Student: The target is an actinomycete protein containing a DUF7674 domain, and the binder is an antibody Fv, numbered sequentially along each chain.

Target: MQLVSDLVTRIPEFRRTYETHVFHQGGVLPHVFFWDVVQDTVRSFLGEAPDAADWRRTLDFLEEQSARGVLGIDEVIVTSFLGDLPSPQEPGHAIVEQLGPVMAAKFVRIRPLG

Starting design: VH: QVQLQQSDAELVKPGASVKISCKASGYDVYLSALHWVKQKPEQGLEWIGYILFLFGDAKYNEKFKGKATLTADKSSSTAYMQLNSLTSEDSAVYFCKMGAHEYWGQGTTLTVSS VL: DIVMTQSQKFMSTSLGNRVSVTCKASQNVENYLAWFQQKPGQSPKTLIYSATTRNSGVPDRFTGSGSGTDFTLTINNVQSEDLAEYFCQQSHSPPRTFGGGTKLEIK

In silico complex, binder last:
């Protein structure tokens, strides 16, 4: 449950995304919030969002969190971040090659064709 | 189980101030915004604003800027709304609401009377 | 401010019937719309969020539909405990705004 708060505290560039999410939803819905995290991360990777969090910092943070093996945290990361990364036909798919070893292993298990 | 416990009803004179509390239990307050809502029988519901426990920041409906001040105490999981310069128009039931969707306080009735 | 209009202030129905409560936004709010139920003397209770998503513990006879500016809460197989006032609320743009409410009576 602290995945979102730790992200926003560690990477302050997510504070606007957090505030907008909370305004729309009334509070934090981690799986919904992580759709925005994916979008911001992919846009940063493509060089299309200079004000968004740096995709390298976001991937490093998520790799650390995924390595902890906490079930609830891992469920959000696997289903709502890794699962929502661009498909092979979409811009930004190359970010998959930048995943750390823990997340890369989990990505291959849920999306073996890429 | 999640509970939001609001402070008791208040009877106050015009010109006074009042501070209404909302204590959360059974929930990680860092995961949510705490919203305040005003209800008058003939005028319906009005959103006052919210406070973020994570950052301590408050956002206000412009209509209530200067009237309401929202604060929070993380250590006691308690949010506060202070209402200033009370008039009969401030007589209402005030609710706190936490989290996306589901947790409302029991309401605090404020009566402003000579 | 975005004005939320519930054109029917009162509705009356019988047990087992189907009723629809409507809500119109003065501008596009996408799917950032919630429906609340408030029974006499009680706090509001969230029924539907994101226009169509049923909140936890809400019976499946409550259905939300619509997007953009026109939204409907449908109550199938109306039960006696559905006696309440129903409000919509938008959370697309500040300030959050509520509809004026629709009071449902059950004969």
């Amino acid at each position: 449950m602290q995945l979102v708060s730790d992200l926003v505290t560690r990477i302050p560039e997510f504070r606007r995304t957090y505030e907008t999410h909370v305004f729309h939803q009334g509070g934090v819905l981690p799986h919904v919030f992580f759709w925005d995290v994916v979008q911001d991360t992919v846009r940063s990777f493509l060089g299309e969002a200079p004000d968004a969090a740096d995709w390298r910092r976001t991937l490093d943070f998520l790799e650390e969190q995924s390595a902890r093996g906490v079930l609830g945290i891992d469920e959000v990361i696997v289903t709502s971040f890794l699962g929502d990364l661009p498909s092979p036909q979409e811009p930004g798919h190359a970010i998959v090659e930048q995943l750390g070893p823990v997340m890369a292993a989990k990505f291959v298990r849920i999306r073996p064709l890429g | 189980q999640v509970q939001l416990q609001q402070s008791d009803a208040e009877l106050v004179k015009p010109g006074a101030s009042v501070k209404i509390s909302c204590k959360a239990s059974g929930y990680d307050v860092y995961l949510s915004a705490l919203h305040w809502v005003k209800q008058k029988p003939e005028q319906g519901l009005e959103w006052i604003g919210y406070i973020l426990f994570l950052f301590g920041d408050a956002k206000y409906n412009e209509k209530f800027k200067g009237k309401a001040t929202l604060t929070a105490d993380k250590s006691s999981s308690t949010a506060y709304m202070q209402l200033n310069s009370l008039t009969s128009e401030d007589s209402a039931v005030y609710f706190c609401k936490m989290g996306a969707h589901e947790y409302w306080g029991q309401g605090t009735t404020l009566t402003v009377s000579s | 401010d975005i004005v939320m209009t519930q054109s029917q202030k009162f509705m009356s129905t019988s047990l087992g019937n189907r009723v629809s409560v409507t809500c119109k936004a003065s501008q596009n709010v996408e799917n950032y719309l919630a429906w609340f139920q408030q029974k006499p003397g009680q706090s509001p209770k969230t029924l539907i969020y994101s226009a169509t998503t049923r909140n936890s513990g809400v019976p499946d006879r409550f259905t939300g539909s619509g997007s953009g500016t026109d939204f409907t809460l449908t109550i199938n197989n109306v039960q006696s405990e559905d006696l309440a006032e129903y409000f919509c609320q938008q959370s697309h743009s500040p300030p959050r705004t509520f509809g004026g409410g629709t009071k449902l009576e059950i004969k």

Which site are we looking at?

Tutor: The target's N-terminal region, with helical residues between S5 and Q25 and a loop from G26 to L29. The starting design has no reliable placement on the target. Every structure and effect here is a model's prediction, untested by experiment.

Student: What does VH S32D+VH D57T+VL R96A do?

Tutor: This mutant is far more likely to bind, by the model, and becomes the parent. VH D32 lies against target G27 and hydrogen-bonds to the V28 backbone. VL A96 meets target F23, and VH T57 grazes E19. Removing a bulky charge beside an aromatic ring may help, but the replacements share the credit.

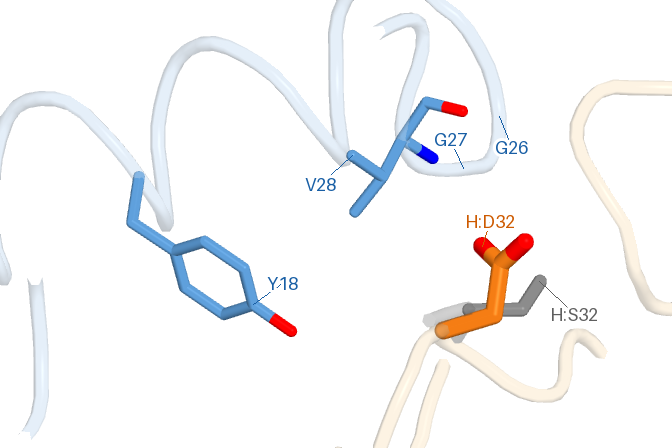
VH S32D near target Y18 and G26 to V28, with the old side chain gray, the new orange and the target blue. Each close-up shows one of several predicted models, with close polar atoms joined by dashes; the text goes by what most predictions agree on, which may be fewer bonds.

Student: And VH G99D+VH A100V?

Tutor: The model makes binding less likely. VH D99 forms a backbone hydrogen bond with target G26, and V100 trades G27 for Q25. Although VH L31 gains helix contacts, VH H35 loses its bond to G26 and H101 its bond to Q25, which may outweigh the gains.

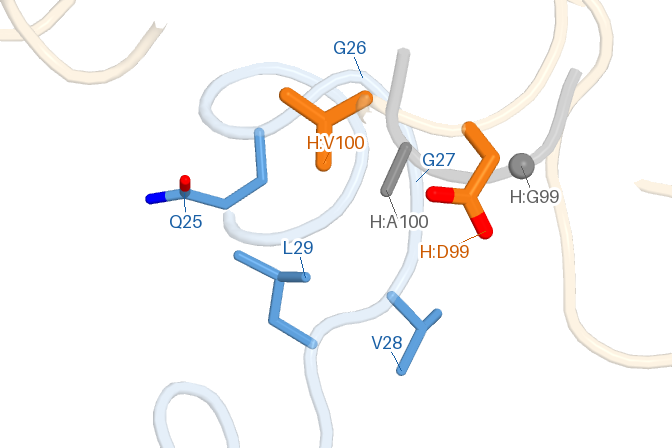
VH G99D+VH A100V beside target Q25 to L29.

Student: What about VH A100V+VL L33V?

Tutor: Binding is predicted to be less likely. VH V100 touches target G27 and L29 as alanine does, and VL position 33 stays off the target. VH H35 again releases G26, while a backbone bond to target H24 shifts from VL S91 to H92.

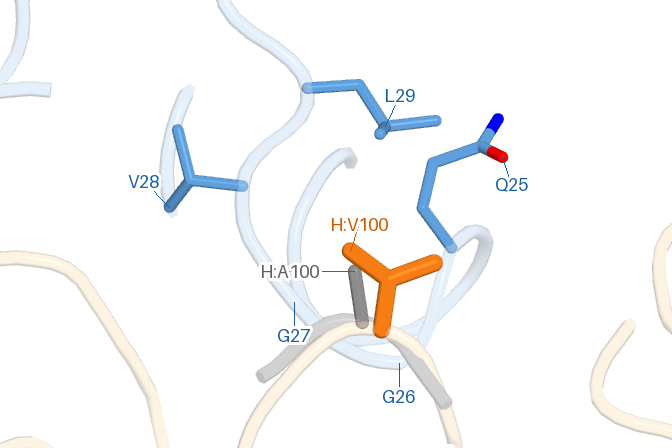
VH A100V with target Q25 to L29.

Student: How does VH D32N+VH A100I fare?

Tutor: It is less likely to bind, by the model. VH I100 adds contact with target V28, but N32 loses aspartate's bond to that residue's backbone, perhaps because a neutral amide is a weaker acceptor. New bonds to target H24 and G26 appear, yet those from VH H35 and H101 go.

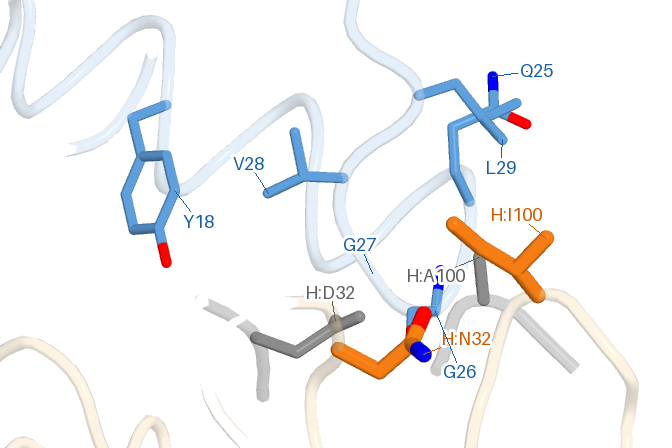
VH D32N+VH A100I near target Y18 and Q25 to L29.

Student: And VL H92Y+VL A96F?

Tutor: Modelled binding becomes far less likely, with no dependable pose. In the parent, VL H92 only brushes target F23 and H24, while A96 sits against F23. A ring replacing that methyl may leave F23 too little room.

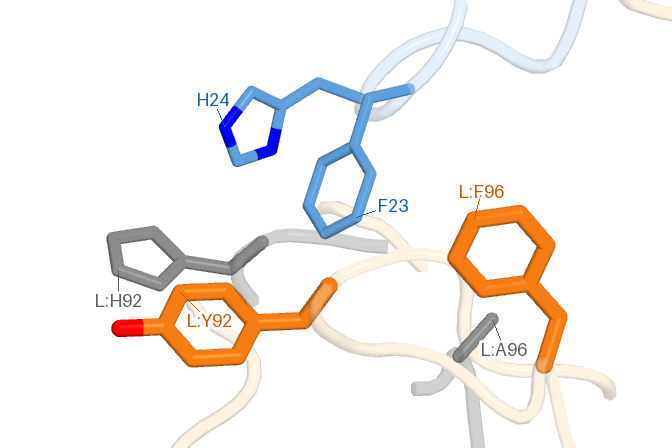
VL H92Y+VL A96F beside target F23 and H24.

Student: What happens with VH D28G+VH A100V?

Tutor: The model finds it more likely to bind, so it becomes the parent. VH V100 now spans target Q25, G27, V28 and L29, and H35 keeps G26. VH G28 gives up a faint contact with target Q2, Y30 takes over M1 from L31, and L54 reaches V8. Given valine's earlier showings, glycine may be letting CDR-H1 settle differently.

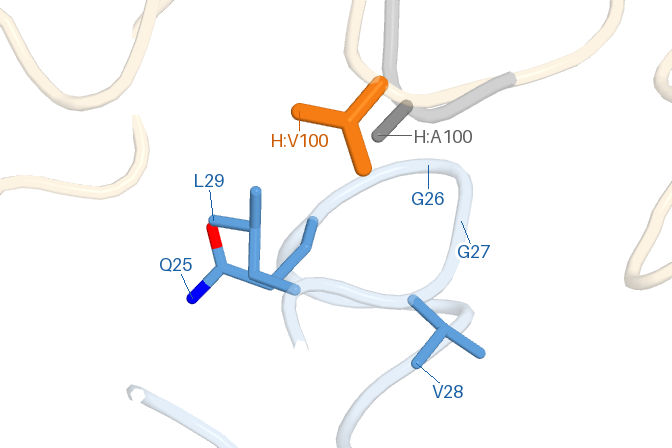
VH A100V against target Q25 to L29.

Student: What of VH G28D+VH Y30T+VL E30N?

Tutor: The predicted chance of binding drops sharply, and the pose becomes uncertain. This undoes the glycine and removes the tyrosine touching target M1 and V28. VL E30 has no regular contact to lose. The responsible replacement is unclear.

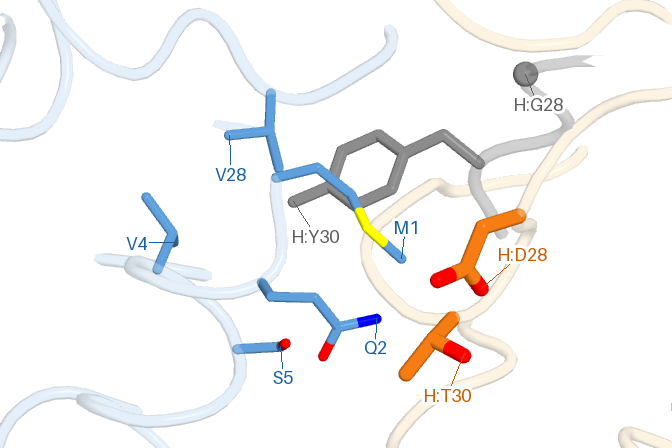
VH G28D+VH Y30T overlaid on the parent's pose, near target M1, Q2 and V28.

Student: And VL Y32T+VL S50D?

Tutor: Far less likely to bind, says the model, which cannot place it reliably. The parent's VL Y32 rests against target H24, and S50 skims Q25. Threonine probably cannot replace the ring's broad surface, though the added charge could also matter.

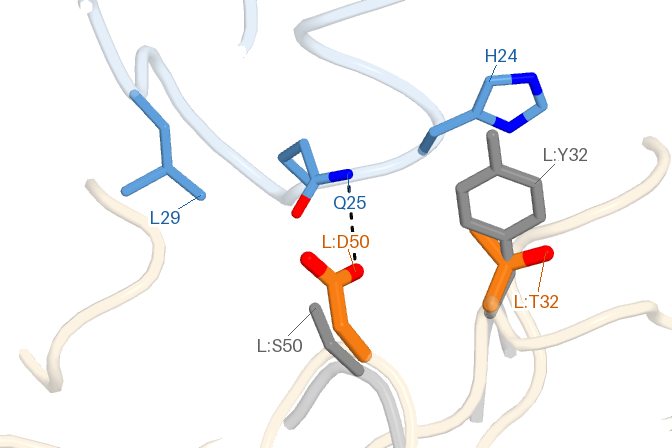
VL Y32T+VL S50D near target H24, Q25 and L29.

Student: What does VH A33K+VH Y50I+VL Y32F give?

Tutor: A mutant much less likely to bind, by the model, and without a settled pose. In the parent, VH A33 touches target V22, while VH Y50 contacts F23 and bonds to the E19 backbone. Lysine may crowd V22, and isoleucine lacks a ring for F23. VL F32 keeps a ring for H24, but its own effect is hidden.

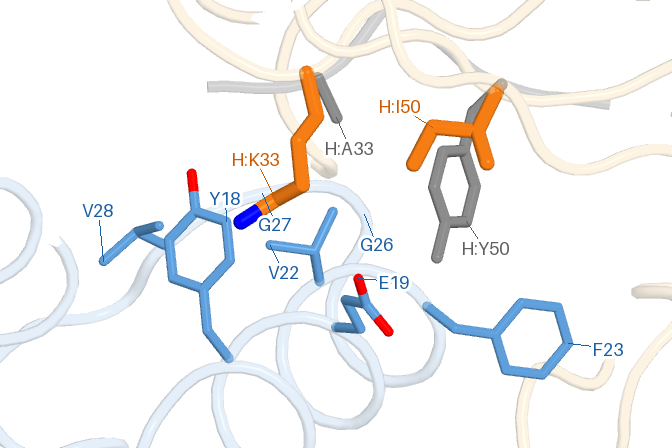
VH A33K+VH Y50I overlaid on the parent's pose, near target E19, V22 and F23.

Student: How about VH Y30F+VH Y50F+VL H92E?

Tutor: It is about as likely to bind, by the model, so the parent stays. The phenylalanines lose the tyrosines' bonds to the target M1 and E19 backbones but still touch M1 and F23. VL E92 remains peripheral, and VH K59 gains a salt bridge with E19. Those hydroxyls look dispensable in this combination.

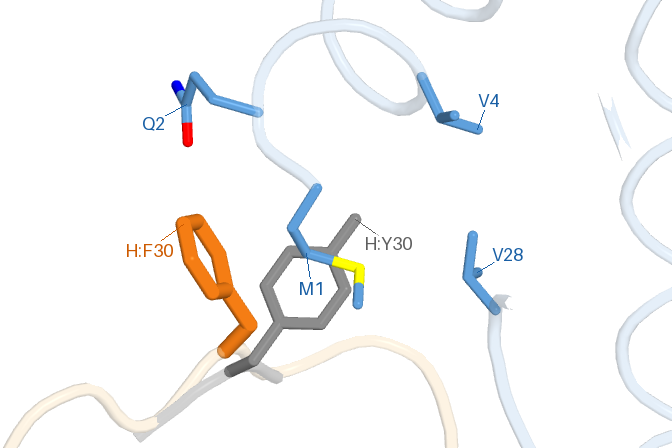
VH Y30F near target M1, Q2 and V28.

Student: And VL Y32G+VL S50V?

Tutor: Binding looks far less likely to the model, and no clear pose emerges. Glycine removes the side chain that meets target H24, while valine puts a nonpolar group near Q25. Either could be costly.

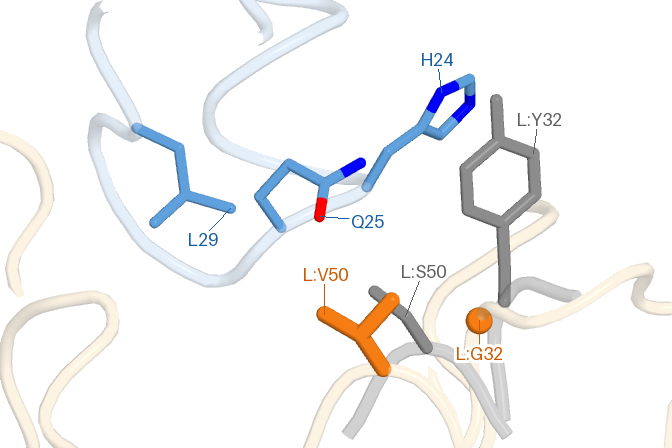
VL Y32G+VL S50V beside target H24, Q25 and L29.

Student: What about VH T57D+VH V100N?

Tutor: The predicted likelihood is essentially unchanged, and the parent is kept. VH D57 turns threonine's hydrogen bond with target R15 into a salt bridge, but sits near the like-charged E19. VH N100 retains only L29 from valine's contacts. Gains and losses may cancel.

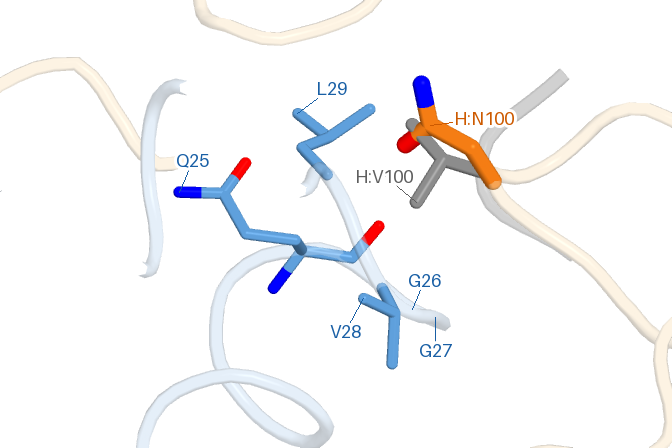
VH V100N beside target Q25 to L29.

Student: And VH L54F+VL S91R+VL A96T?

Tutor: The model rates binding much less likely and offers no trustworthy pose. The parent's VH L54 nestles among target S5, V8 and Y18. VL S91 hydrogen-bonds with H24 and, like A96, touches F23. Each replacement adds bulk at a close contact, so crowding is plausible.

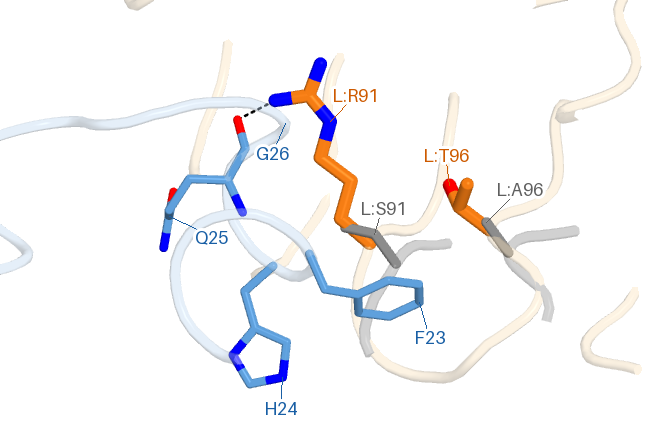
VL S91R+VL A96T near target F23 to G26.

Student: What does VH Y30T+VH V100N do?

Tutor: It makes binding less likely, by the model. VH T30 loses tyrosine's hold on target M1 and V28, and N100 again reaches only L29. Thinning contact on both sides of V28 may be the cost.

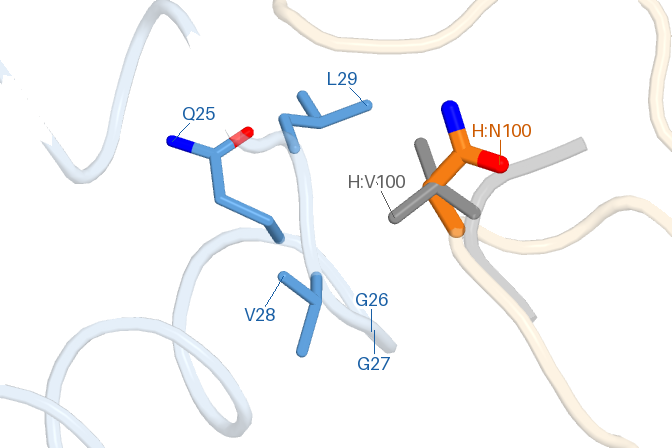
VH V100N with target Q25 to L29.

Student: And VH V100R+VL Y32V?

Tutor: This one is predicted to be far less likely to bind, with its placement unresolved. A long, charged arginine may fit poorly where valine meets target V28 and L29, and H24 loses its aromatic partner too.

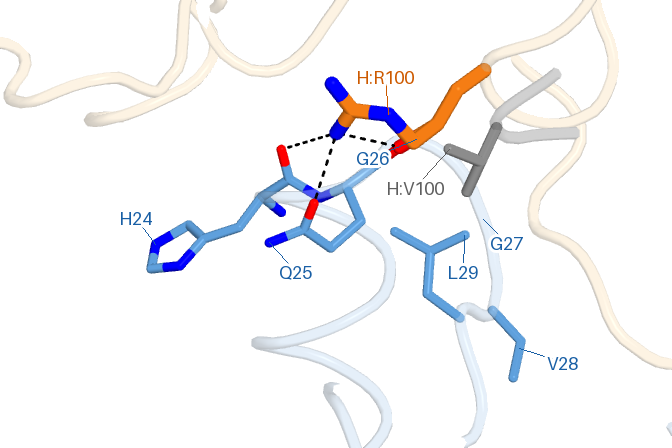
VH V100R near target H24 to L29.

Student: How does VH Y50R+VH F55V+VH G99Q fare?

Tutor: Its modelled chance of binding falls steeply, leaving no credible pose. It removes the VH Y50 ring from target F23 and the F55 ring from V8, R15 and Y18, and adds a side chain near G26. Lost packing and crowding could both contribute.

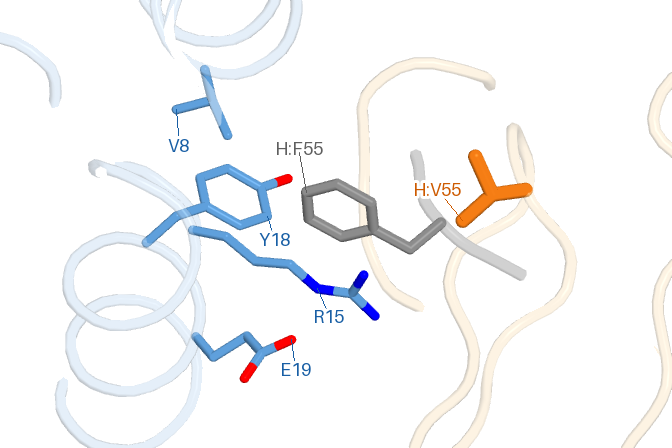
VH F55V overlaid on the parent's pose, near target V8, R15, Y18 and E19.

Student: What about VH Y30T+VL L33V?

Tutor: By the model it is more likely to bind, and it becomes the parent. VH T30 keeps contact with target M1 but loses the backbone bond and V28. VL position 33 still has no lasting target contact. The contacts don't explain the gain, and both replacements appear in earlier losing mutants, so context seems to matter.

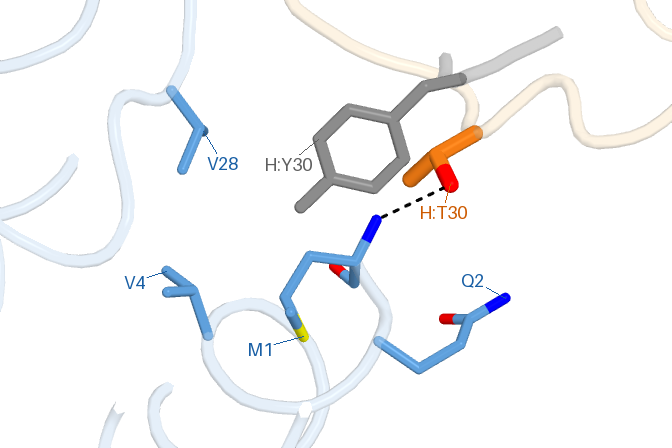
VH Y30T near target M1, Q2 and V28.

Student: And VH G99D+VL T53N?

Tutor: Binding becomes far less likely in the prediction. VH D99 grazes target G26 but no longer G27, and VL position 53 stays clear of the target. VH H35 loses its bond to G26, and L52 loses Y18. Both aspartate mutants break that bond, suggesting that a side chain at VH 99 disturbs the loop's fit.

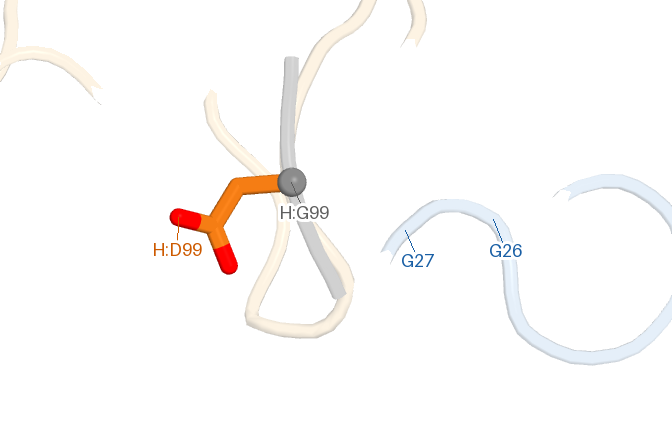
VH G99D beside target G26 and G27.

Student: Which design comes out best overall?

Tutor: The one carrying VH D28G+Y30T+S32D+D57T+A100V and VL L33V+R96A. The model finds it far more likely to bind than the start, with moderate confidence in the interface.

Final design: VH: QVQLQQSDAELVKPGASVKISCKASGYGVTLDALHWVKQKPEQGLEWIGYILFLFGTAKYNEKFKGKATLTADKSSSTAYMQLNSLTSEDSAVYFCKMGVHEYWGQGTTLTVSS VL: DIVMTQSQKFMSTSLGNRVSVTCKASQNVENYVAWFQQKPGQSPKTLIYSATTRNSGVPDRFTGSGSGTDFTLTINNVQSEDLAEYFCQQSHSPPATFGGGTKLEIK

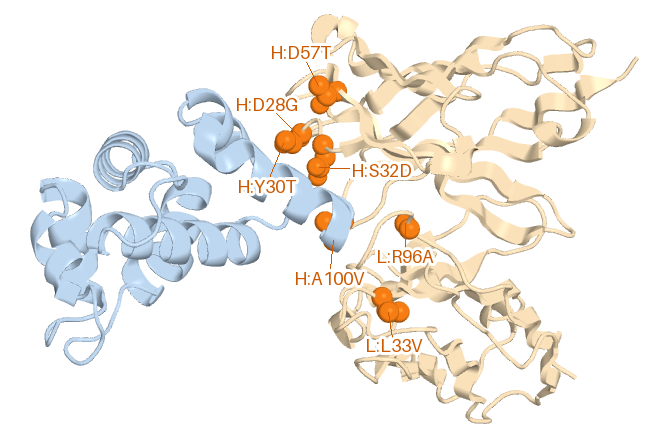
The final complex, with the target pale blue, the binder pale orange and side chains that differ from the start as orange spheres.

Student: So what does this target want from a binder?

Tutor: The predictions favor enclosing target F23 with aromatics at VH W47 and Y50, alongside VH K59, VL P94 and small residues at VL S91 and A96. Target H24 takes VL Y32's ring and hydrogen bonds from VL S91. The helical surface around V8 and Y18 suits hydrophobic VH L52, L54 and F55, with polar T57 beside R15.

For the target's loop, they favor backbone hydrogen bonds from VH D32 and H35, with compact, nonpolar V100 against it and glycine at VH 99. Away from the target, glycine at VH 28 also appears helpful.

They disfavor added bulk at VH 33 and 99 or VL 91 and 96, replacing VL Y32, and removing the ring at VH 50 or 55. Since replacements always come in groups here, each single-position preference remains an inference.